Nanobody design against an Actinomycetes glutathione S-transferase domain-containing protein

Target sequence: MILHFCPRADWEAALETGTYRAPSLDTQGFIHCSTPAQVAIPANVLVRGRTDILLLILDEEKLPEPIVWEDGDPPDPGGMQFPHLYAPIPVAAVTATREWLPEPDGSFREPTDLPA

Starting nanobody, numbered sequentially like the target: QLQLQESGPGLVKPSETLSLTCTVSGGSISKRNYIWGWIRQPPGKGLEWIGHINVRGITAYNPSLENRVTISVDTSKNQFSLKLSSVTAADTAVYYCARVPSWYIGNPEKWLPYRGQGTLVTVSS

In silico complex, binder last:
């Protein structure tokens, strides 16, 4: 299962155009993605404490490019790799969304309400 | 281990263009996940990010400077560069090039472990 987290407002804008373009696609050339087991790691670096975060659940079969598994930056000391997408996400490739709230201390925990 | 080294004139006249080059050694500038950036520190002040670029030419600039800044990459020389036009005394600073860690692209303090040694550029008549 491949996830991407974004602000709710960005997803709502993508519904209007049919395509989600993370800011990182323009600035870094790819969209940061995660598995459910990984997703709290970048969230605690990038969006800690935010209450407007959605999880987008992706259908890899509907993505315009294959997922590329690469090191994070900084690299994980244990060699963990992350899924990167070198293309925008069509809205049709998002099978579900979930609100994802931090704990009271602002930290995110692994999401537990994902589809089977 | 990547090594980054800034080069260029240390003295620039007001209204002219500041031009710096960063030479990357110990690895390739063309690694597709890598982002290359410029930051500066005016005397007695905090760090200010200038902008960044990847090898595909995708740039982002500090909005306060974007009308005067050009960052470019030359993969054949393993270099990237900064041009800042129409300089004033306020542009006097130590300039650093850096590899930008993607998870901290919005936090220039976190670029410091990946920076060059820095070069002082003075804007003066």
């Amino acid at each position: 299962m491949i996830l991407h987290f974004c602000p709710r407002a960005d997803w709502e804008a993508a519904l209007e155009t049919g395509t989600y373009r993370a800011p990182s696609l323009d600035t870094q050339g790819f969209i940061h993605c995660s598995t459910p087991a990984q997703v709290a790691i970048p969230a605690n670096v990038l969006v800690r404490g935010r209450t407007d975060i959605l999880l987008l659940i992706l259908d890899e079969e509907k993505l315009p490019e294959p997922i590329v598994w690469e090191d994070g930056d900084p690299p994980d000391p244990g060699g963990m790799q992350f899924p990167h997408l070198y293309a925008p996400i069509p809205v049709a490739a998002v099978t579900a969304t979930r609100e994802w709230l931090p704990e009271p201390d602002g930290s995110f925990r692994e999401p537990t309400d994902l589809p089977a | 281990q990547l090594q980054l080294q800034e080069s260029g004139p240390g003295l620039v006249k007001p209204s002219e263009t500041l031009s710096l080059t960063c030479t990357v050694s110990g690895g390739s500038i063309s690694k597709r996940n890598y982002i290359w950036g410029w930051i500066r520190q005016p005397p007695g002040k905090g760090l200010e990010w200038i902008g960044h670029i990847n090898v595909r030419g995708i740039t982002a600039y500090n909005p306060s400077l974007e009308n005067r800044v050009t960052i470019s990459v030359d993969t054949s020389k393993n270099q990237f560069s900064l041009k800042l036009s129409s300089v004033t005394a306020a542009d006097t600073a130590v300039y650093y090039c850096a590899r930008v860690p993607s998870w901290y692209i919005g936090n220039p303090e976190k670029w410091l472990p990946y920076r060059g040694q820095g070069t002082l550029v003075t804007v003066s008549s």

All structures and binding outcomes here are computed predictions, and none is an experimental measurement.

1. The first mutant changes nanobody arginine 32 to proline and valine 100 to alanine. Arg32 forms a salt bridge with target Glu70 and rests on target Tyr86, while Val100 grazes target Asp73. Predicted binding is greatly reduced. No reliable complex emerges, perhaps because this design depends on the salt bridge.

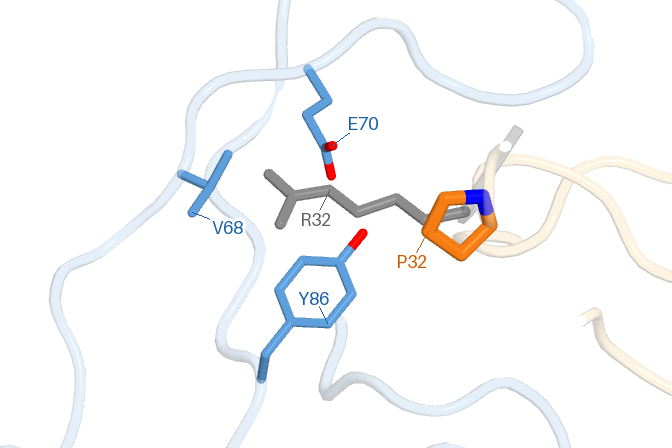
Arginine 32 (gray) to proline (orange), overlaid on the starting pose, with target Val68, Glu70 and Tyr86 (blue). Dashes in these pictures mark polar contacts in a single prediction; only those that persist from model to model count as bonds in the text.

2. Tyrosine 34 goes to arginine and isoleucine 35 to leucine. Tyr34 has no consistent partner, and Ile35 lies against target Gln28. The pair is predicted to strengthen binding, making this mutant the current lead. Arg34 forms a salt bridge with target Asp71, Leu35 keeps the Gln28 contact, and nanobody His52 and Ala60 engage target Thr27. A positive charge probably suits this acidic loop, though neither mutation is tested alone.

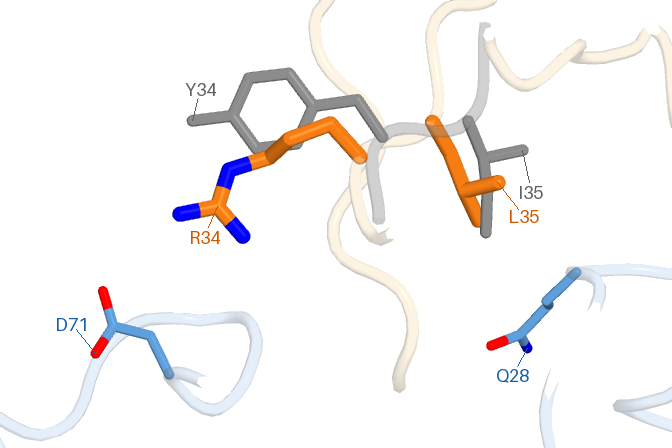
Tyrosine 34 to arginine and isoleucine 35 to leucine, with target Gln28 and Asp71.

3. Arginine 32 and serine 102 both become glycine, and tyrosine 114 becomes lysine. Arg32 touches target Tyr86, Ser102 hydrogen-bonds to target Gln28 and Asp73, and Tyr114 brushes target Pro74. Predicted binding falls sharply. The nanobody cannot be placed with confidence, possibly because glycine loosens the CDR3 backbone that pairs with Asp73.

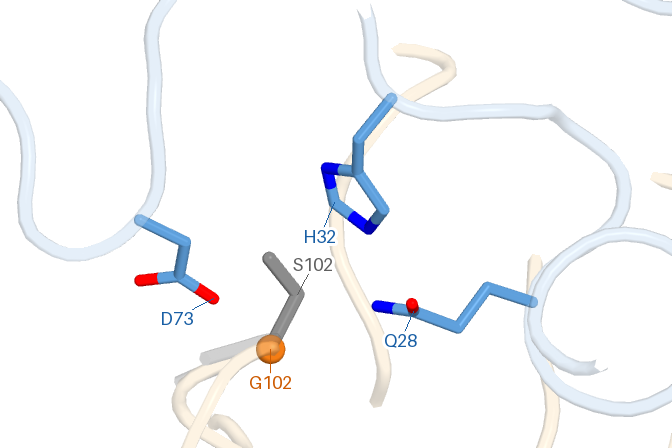
Serine 102 to glycine, with target Gln28, His32 and Asp73.

4. This mutant takes arginine 32 to phenylalanine, arginine 99 to methionine and proline 101 to asparagine. Arg32 meets target Tyr86, Arg99 pairs with target Asp73, and Pro101 sits against target Asp73 and Pro74. The mutations are predicted to weaken binding severely. No dependable pose remains, and losing the Arg99 salt bridge is one plausible cause.

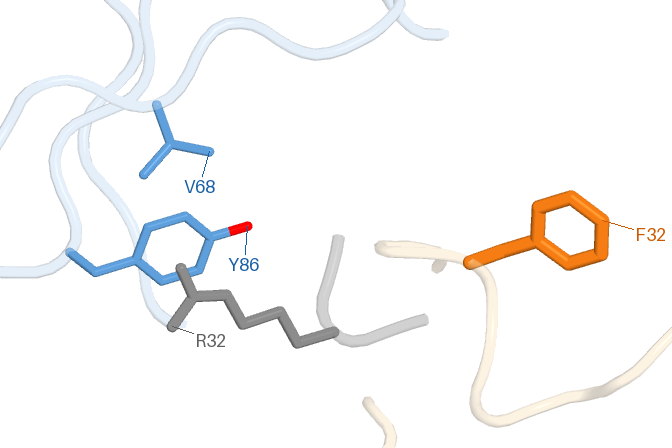
Arginine 32 to phenylalanine, overlaid on the lead's pose, with target Val68 and Tyr86.

5. Arginine 32, on target Tyr86, changes to proline, and tryptophan 103 to arginine. Trp103 covers a hydrophobic target patch of Ile41, Pro42, Val45, Pro74 and Phe82. Predicted binding is much reduced. Pro32 still touches Tyr86, but Arg103 retains only Val45 and Pro74 of the patch, and nanobody Ser102 loses its backbone pairing with target Asp73. These losses may explain the drop in this background.

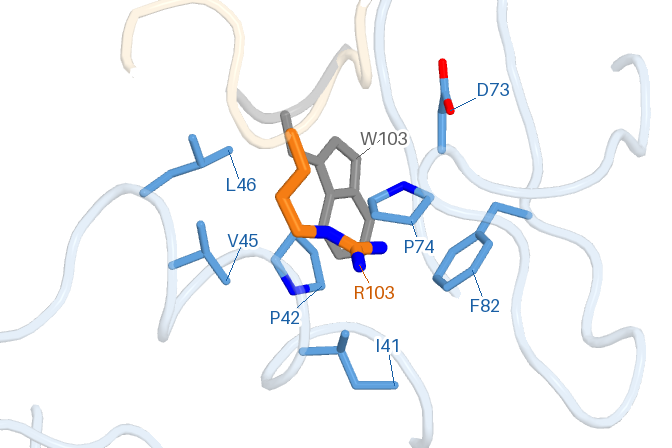
Tryptophan 103 to arginine, with target Ile41, Pro42, Val45, Pro74 and Phe82.

6. The mutations are arginine 32 to proline, isoleucine 58 to valine and valine 100 to alanine. The old residues respectively touch target Tyr86, Thr27 and, faintly, Asp73. Predicted binding is improved, and this becomes the current lead. Val58 lies along target Thr27, Gln28 and Gly29, and the backbone of nanobody Asn33 hydrogen-bonds to Tyr86. Since Pro32 and Ala100 fare badly in mutant 1, their effect seems to depend on the residues at 34, 35 or 58.

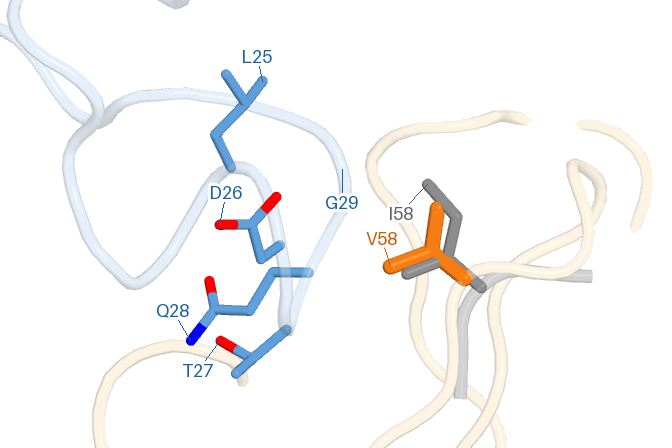
Isoleucine 58 to valine, with target Leu25 through Gly29.

7. Tryptophan 103 becomes arginine, proline 108 leucine and proline 113 alanine. Trp103 occupies the target's hydrophobic patch, and neither proline makes a lasting contact. Predicted binding is essentially unchanged, so the lead stands. Arg103 keeps target Val45 and the backbone bond to target Asp73, suggesting that the aromatic ring is dispensable here.

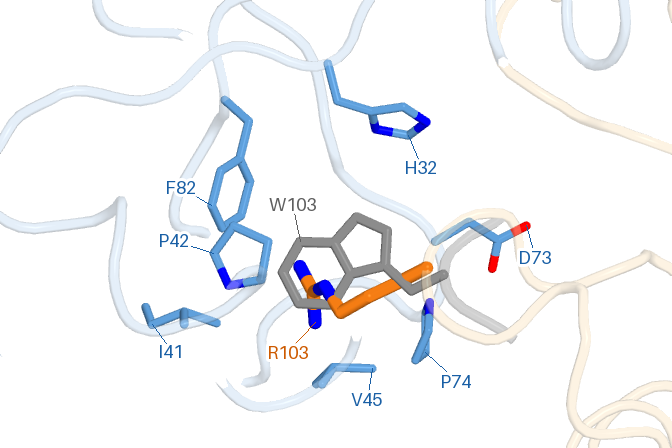
Tryptophan 103 to arginine, with target Ile41, Val45, Asp73 and Phe82.

8. Valine 58 changes to arginine, and both proline 101 and tyrosine 104 to valine. Val58 lines target residues 27 to 29, Pro101 meets target Asp73 and Pro74, and Tyr104 leans on target Val45 and Pro74. A large loss of binding is predicted. The pose is uncertain; arginine may crowd position 58, while the valines may fit poorly around Pro74.

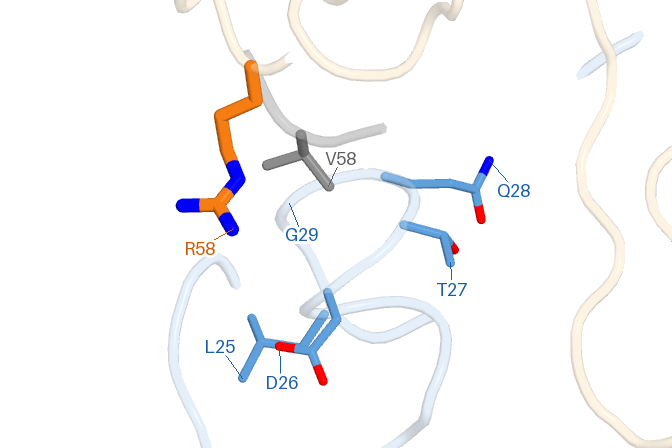
Valine 58 to arginine, with target Leu25 through Gly29.

9. Proline 32, against target Tyr86, goes to threonine, and tryptophan 103, on the hydrophobic patch, to lysine. This is predicted to weaken binding greatly. No convincing complex forms, which hints that positive charge at 103 is not enough, although Thr32 could equally be responsible.

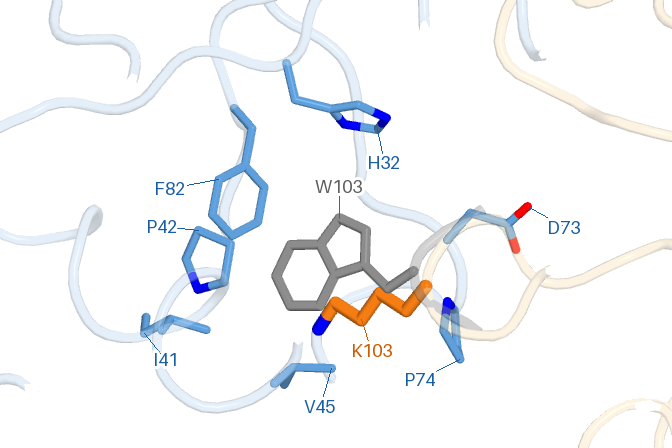
Tryptophan 103 to lysine, with target Ile41, Pro42, Val45 and Phe82.

10. This mutant changes proline 32 to tyrosine, leucine 35 to threonine and valine 58 to glutamine. Their respective target partners are Tyr86, Gln28 and residues 27 to 29. Predicted binding drops steeply. Gln58 hydrogen-bonds to the target backbone at Leu25 and Gly29, and Tyr32 meets target Glu70, but Thr35 scarcely reaches Gln28. Nanobody Asn33 loses its bond to Tyr86 and Arg34 its salt bridge, and the losses apparently outweigh the gains.

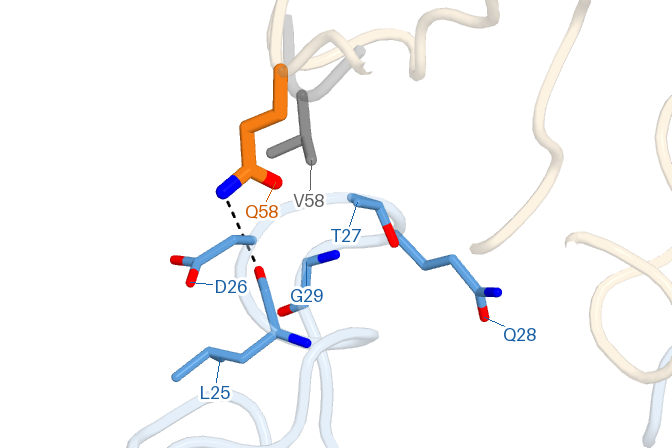
Valine 58 to glutamine, with target Leu25 through Gly29.

11. Asparagine 33 becomes tyrosine and valine 58 serine. Asn33 contacts target Phe30, Glu70 and Tyr86, and Val58 spans target residues 27 to 29. Binding is predicted to be far weaker. With no trustworthy pose, the cause is open: tyrosine may be too bulky, or serine too polar.

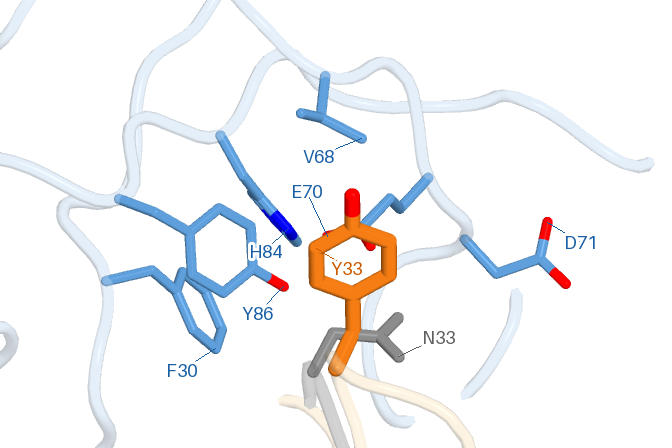
Asparagine 33 to tyrosine, overlaid on the lead's pose, with target Phe30, Glu70 and Tyr86.

12. Leucine 35 goes to glutamine, proline 101 to arginine and tyrosine 114 to tryptophan. Leu35 touches target Gln28, Pro101 rests on target Asp73 and Pro74, and Tyr114 skims Pro74. Predicted binding is greatly reduced. The complex is unresolved, so a charge near Asp73 may be no substitute for proline's shape.

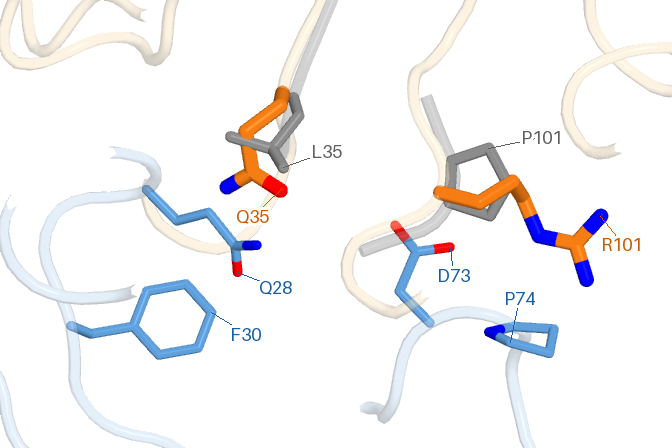
Proline 101 to arginine and leucine 35 to glutamine, with target Gln28, Phe30, Asp73 and Pro74.

13. The mutations are valine 58 to glycine, proline 101 to alanine and serine 102 to arginine. Val58 covers target residues 27 to 29, Pro101 meets target Asp73 and Pro74, and Ser102 bonds to target Gln28 and Asp73. Together they are predicted to weaken binding sharply. No clear pose is found, perhaps because the smaller residues give up packing or arginine crowds the loop.

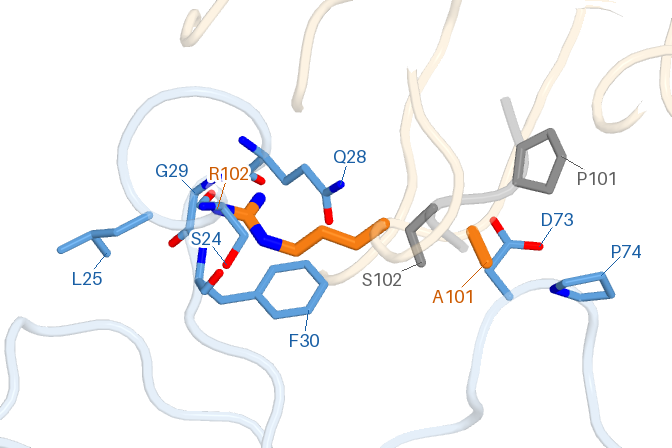
Serine 102 to arginine and proline 101 to alanine, overlaid on the lead's pose, with target Gln28, Asp73 and Pro74.

14. Tryptophan 103 changes to threonine and tyrosine 104 to arginine. Trp103 fills the hydrophobic patch, and Tyr104 adjoins it at target Val45 and Pro74. Predicted binding is much reduced. The placement is unreliable, plausibly because removing both rings leaves too little nonpolar contact.

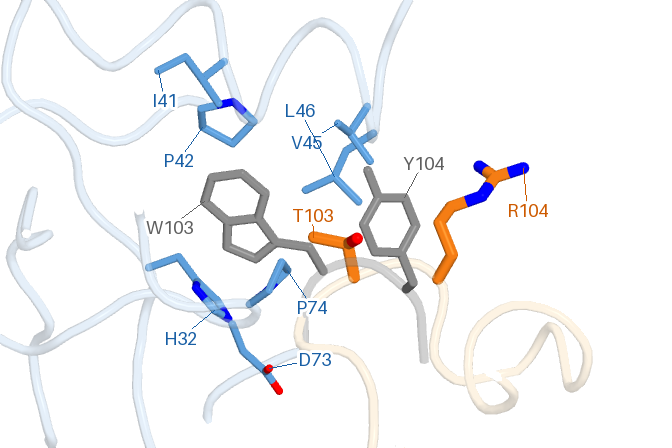
Tryptophan 103 to threonine and tyrosine 104 to arginine, with target Ile41, Val45 and Pro74.

15. Leucine 35 returns to isoleucine, threonine 59 becomes serine and tryptophan 103 arginine. Leu35 touches target Gln28, Thr59 grazes target Asp26 and Thr27, and Trp103 lies on the hydrophobic patch. Predicted binding is improved, giving a new lead. Ile35 and Ser59 keep their predecessors' contacts, and Arg103 holds target Val45 and the backbone bond to target Asp73. Nanobody Arg34 trades its salt bridge for contact with Asp73, while Val58 reaches Asp26. These shifts do not clearly explain the gain.

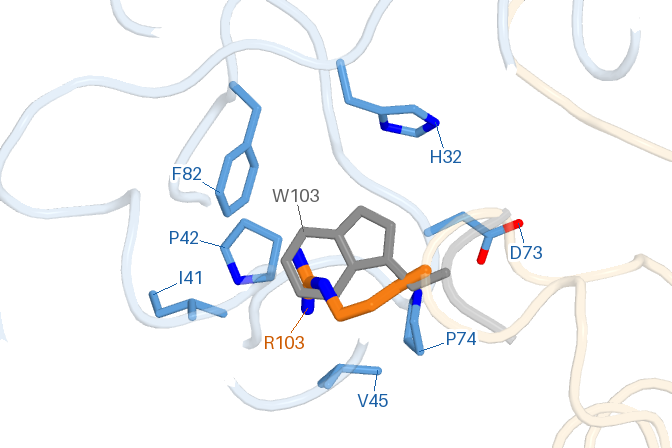
Tryptophan 103 to arginine, with target Ile41, Val45, Asp73 and Phe82.

16. Histidine 52, against target Thr27, goes to asparagine, and tyrosine 114, just reaching target Pro74, to arginine. Predicted binding falls a long way. No credible complex results; the lost histidine packing may matter, but the two mutations cannot be separated.

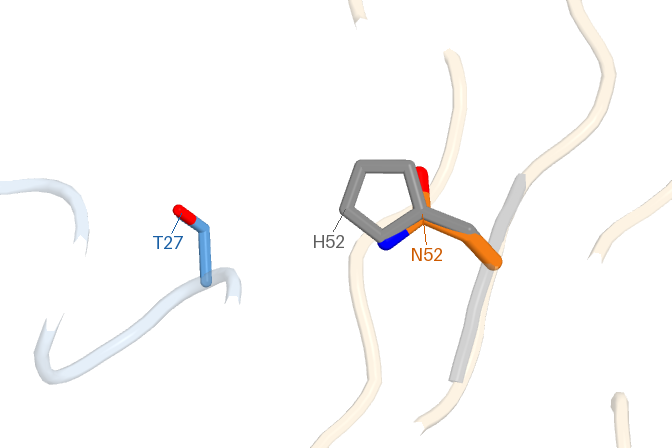
Histidine 52 to asparagine, overlaid on the lead's pose, with target Thr27.

The best design is mutant 15, which builds on mutants 2 and 6 and is predicted to bind far better than the start. It differs from the start by Pro32, Arg34, Val58, Ser59, Ala100 and Arg103, and its interface is modelled with confidence.

Final sequence: QLQLQESGPGLVKPSETLSLTCTVSGGSISKPNRIWGWIRQPPGKGLEWIGHINVRGVSAYNPSLENRVTISVDTSKNQFSLKLSSVTAADTAVYYCARAPSRYIGNPEKWLPYRGQGTLVTVSS

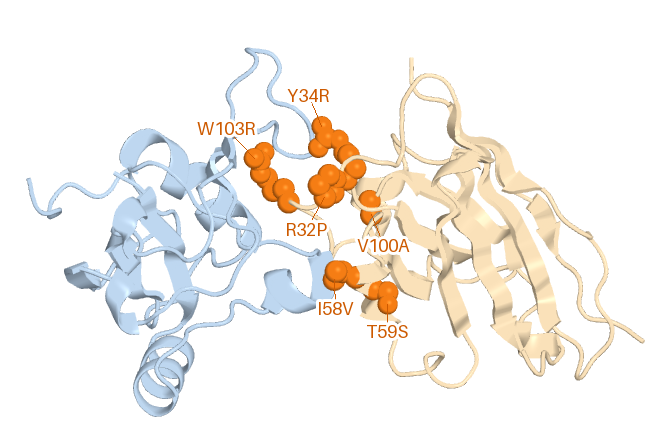
The final complex, with the target pale blue, the nanobody pale orange and side chains that differ from the start as orange spheres.

The predictions favor a binder that holds two stretches of this target. At the acidic one, Glu70 to Pro74, they favor arginines at nanobody positions 34 and 99, proline at 101 and serine at 102, with the backbone of 102 and 103 bonded to target Asp73. Nearby, target Val45 suits tyrosine at 104 and either tryptophan or, depending on background, arginine at 103. At the other stretch, Asp26 to Gly29, they favor branched nonpolar side chains at nanobody positions 35 and 58, supported by packing from His52 and Ala60 and a hydrogen bond from Asn54. Nanobody Pro32 and Asn33 add a hold on target Tyr86.

The predictions disfavor mutants that replace Pro101 or Ser102, remove both aromatics at 103 and 104, put polar residues at 35 or 58, or put glycine at 58. Every mutant combines mutations, so these preferences are inferences, and the same mutation can fare very differently in another background.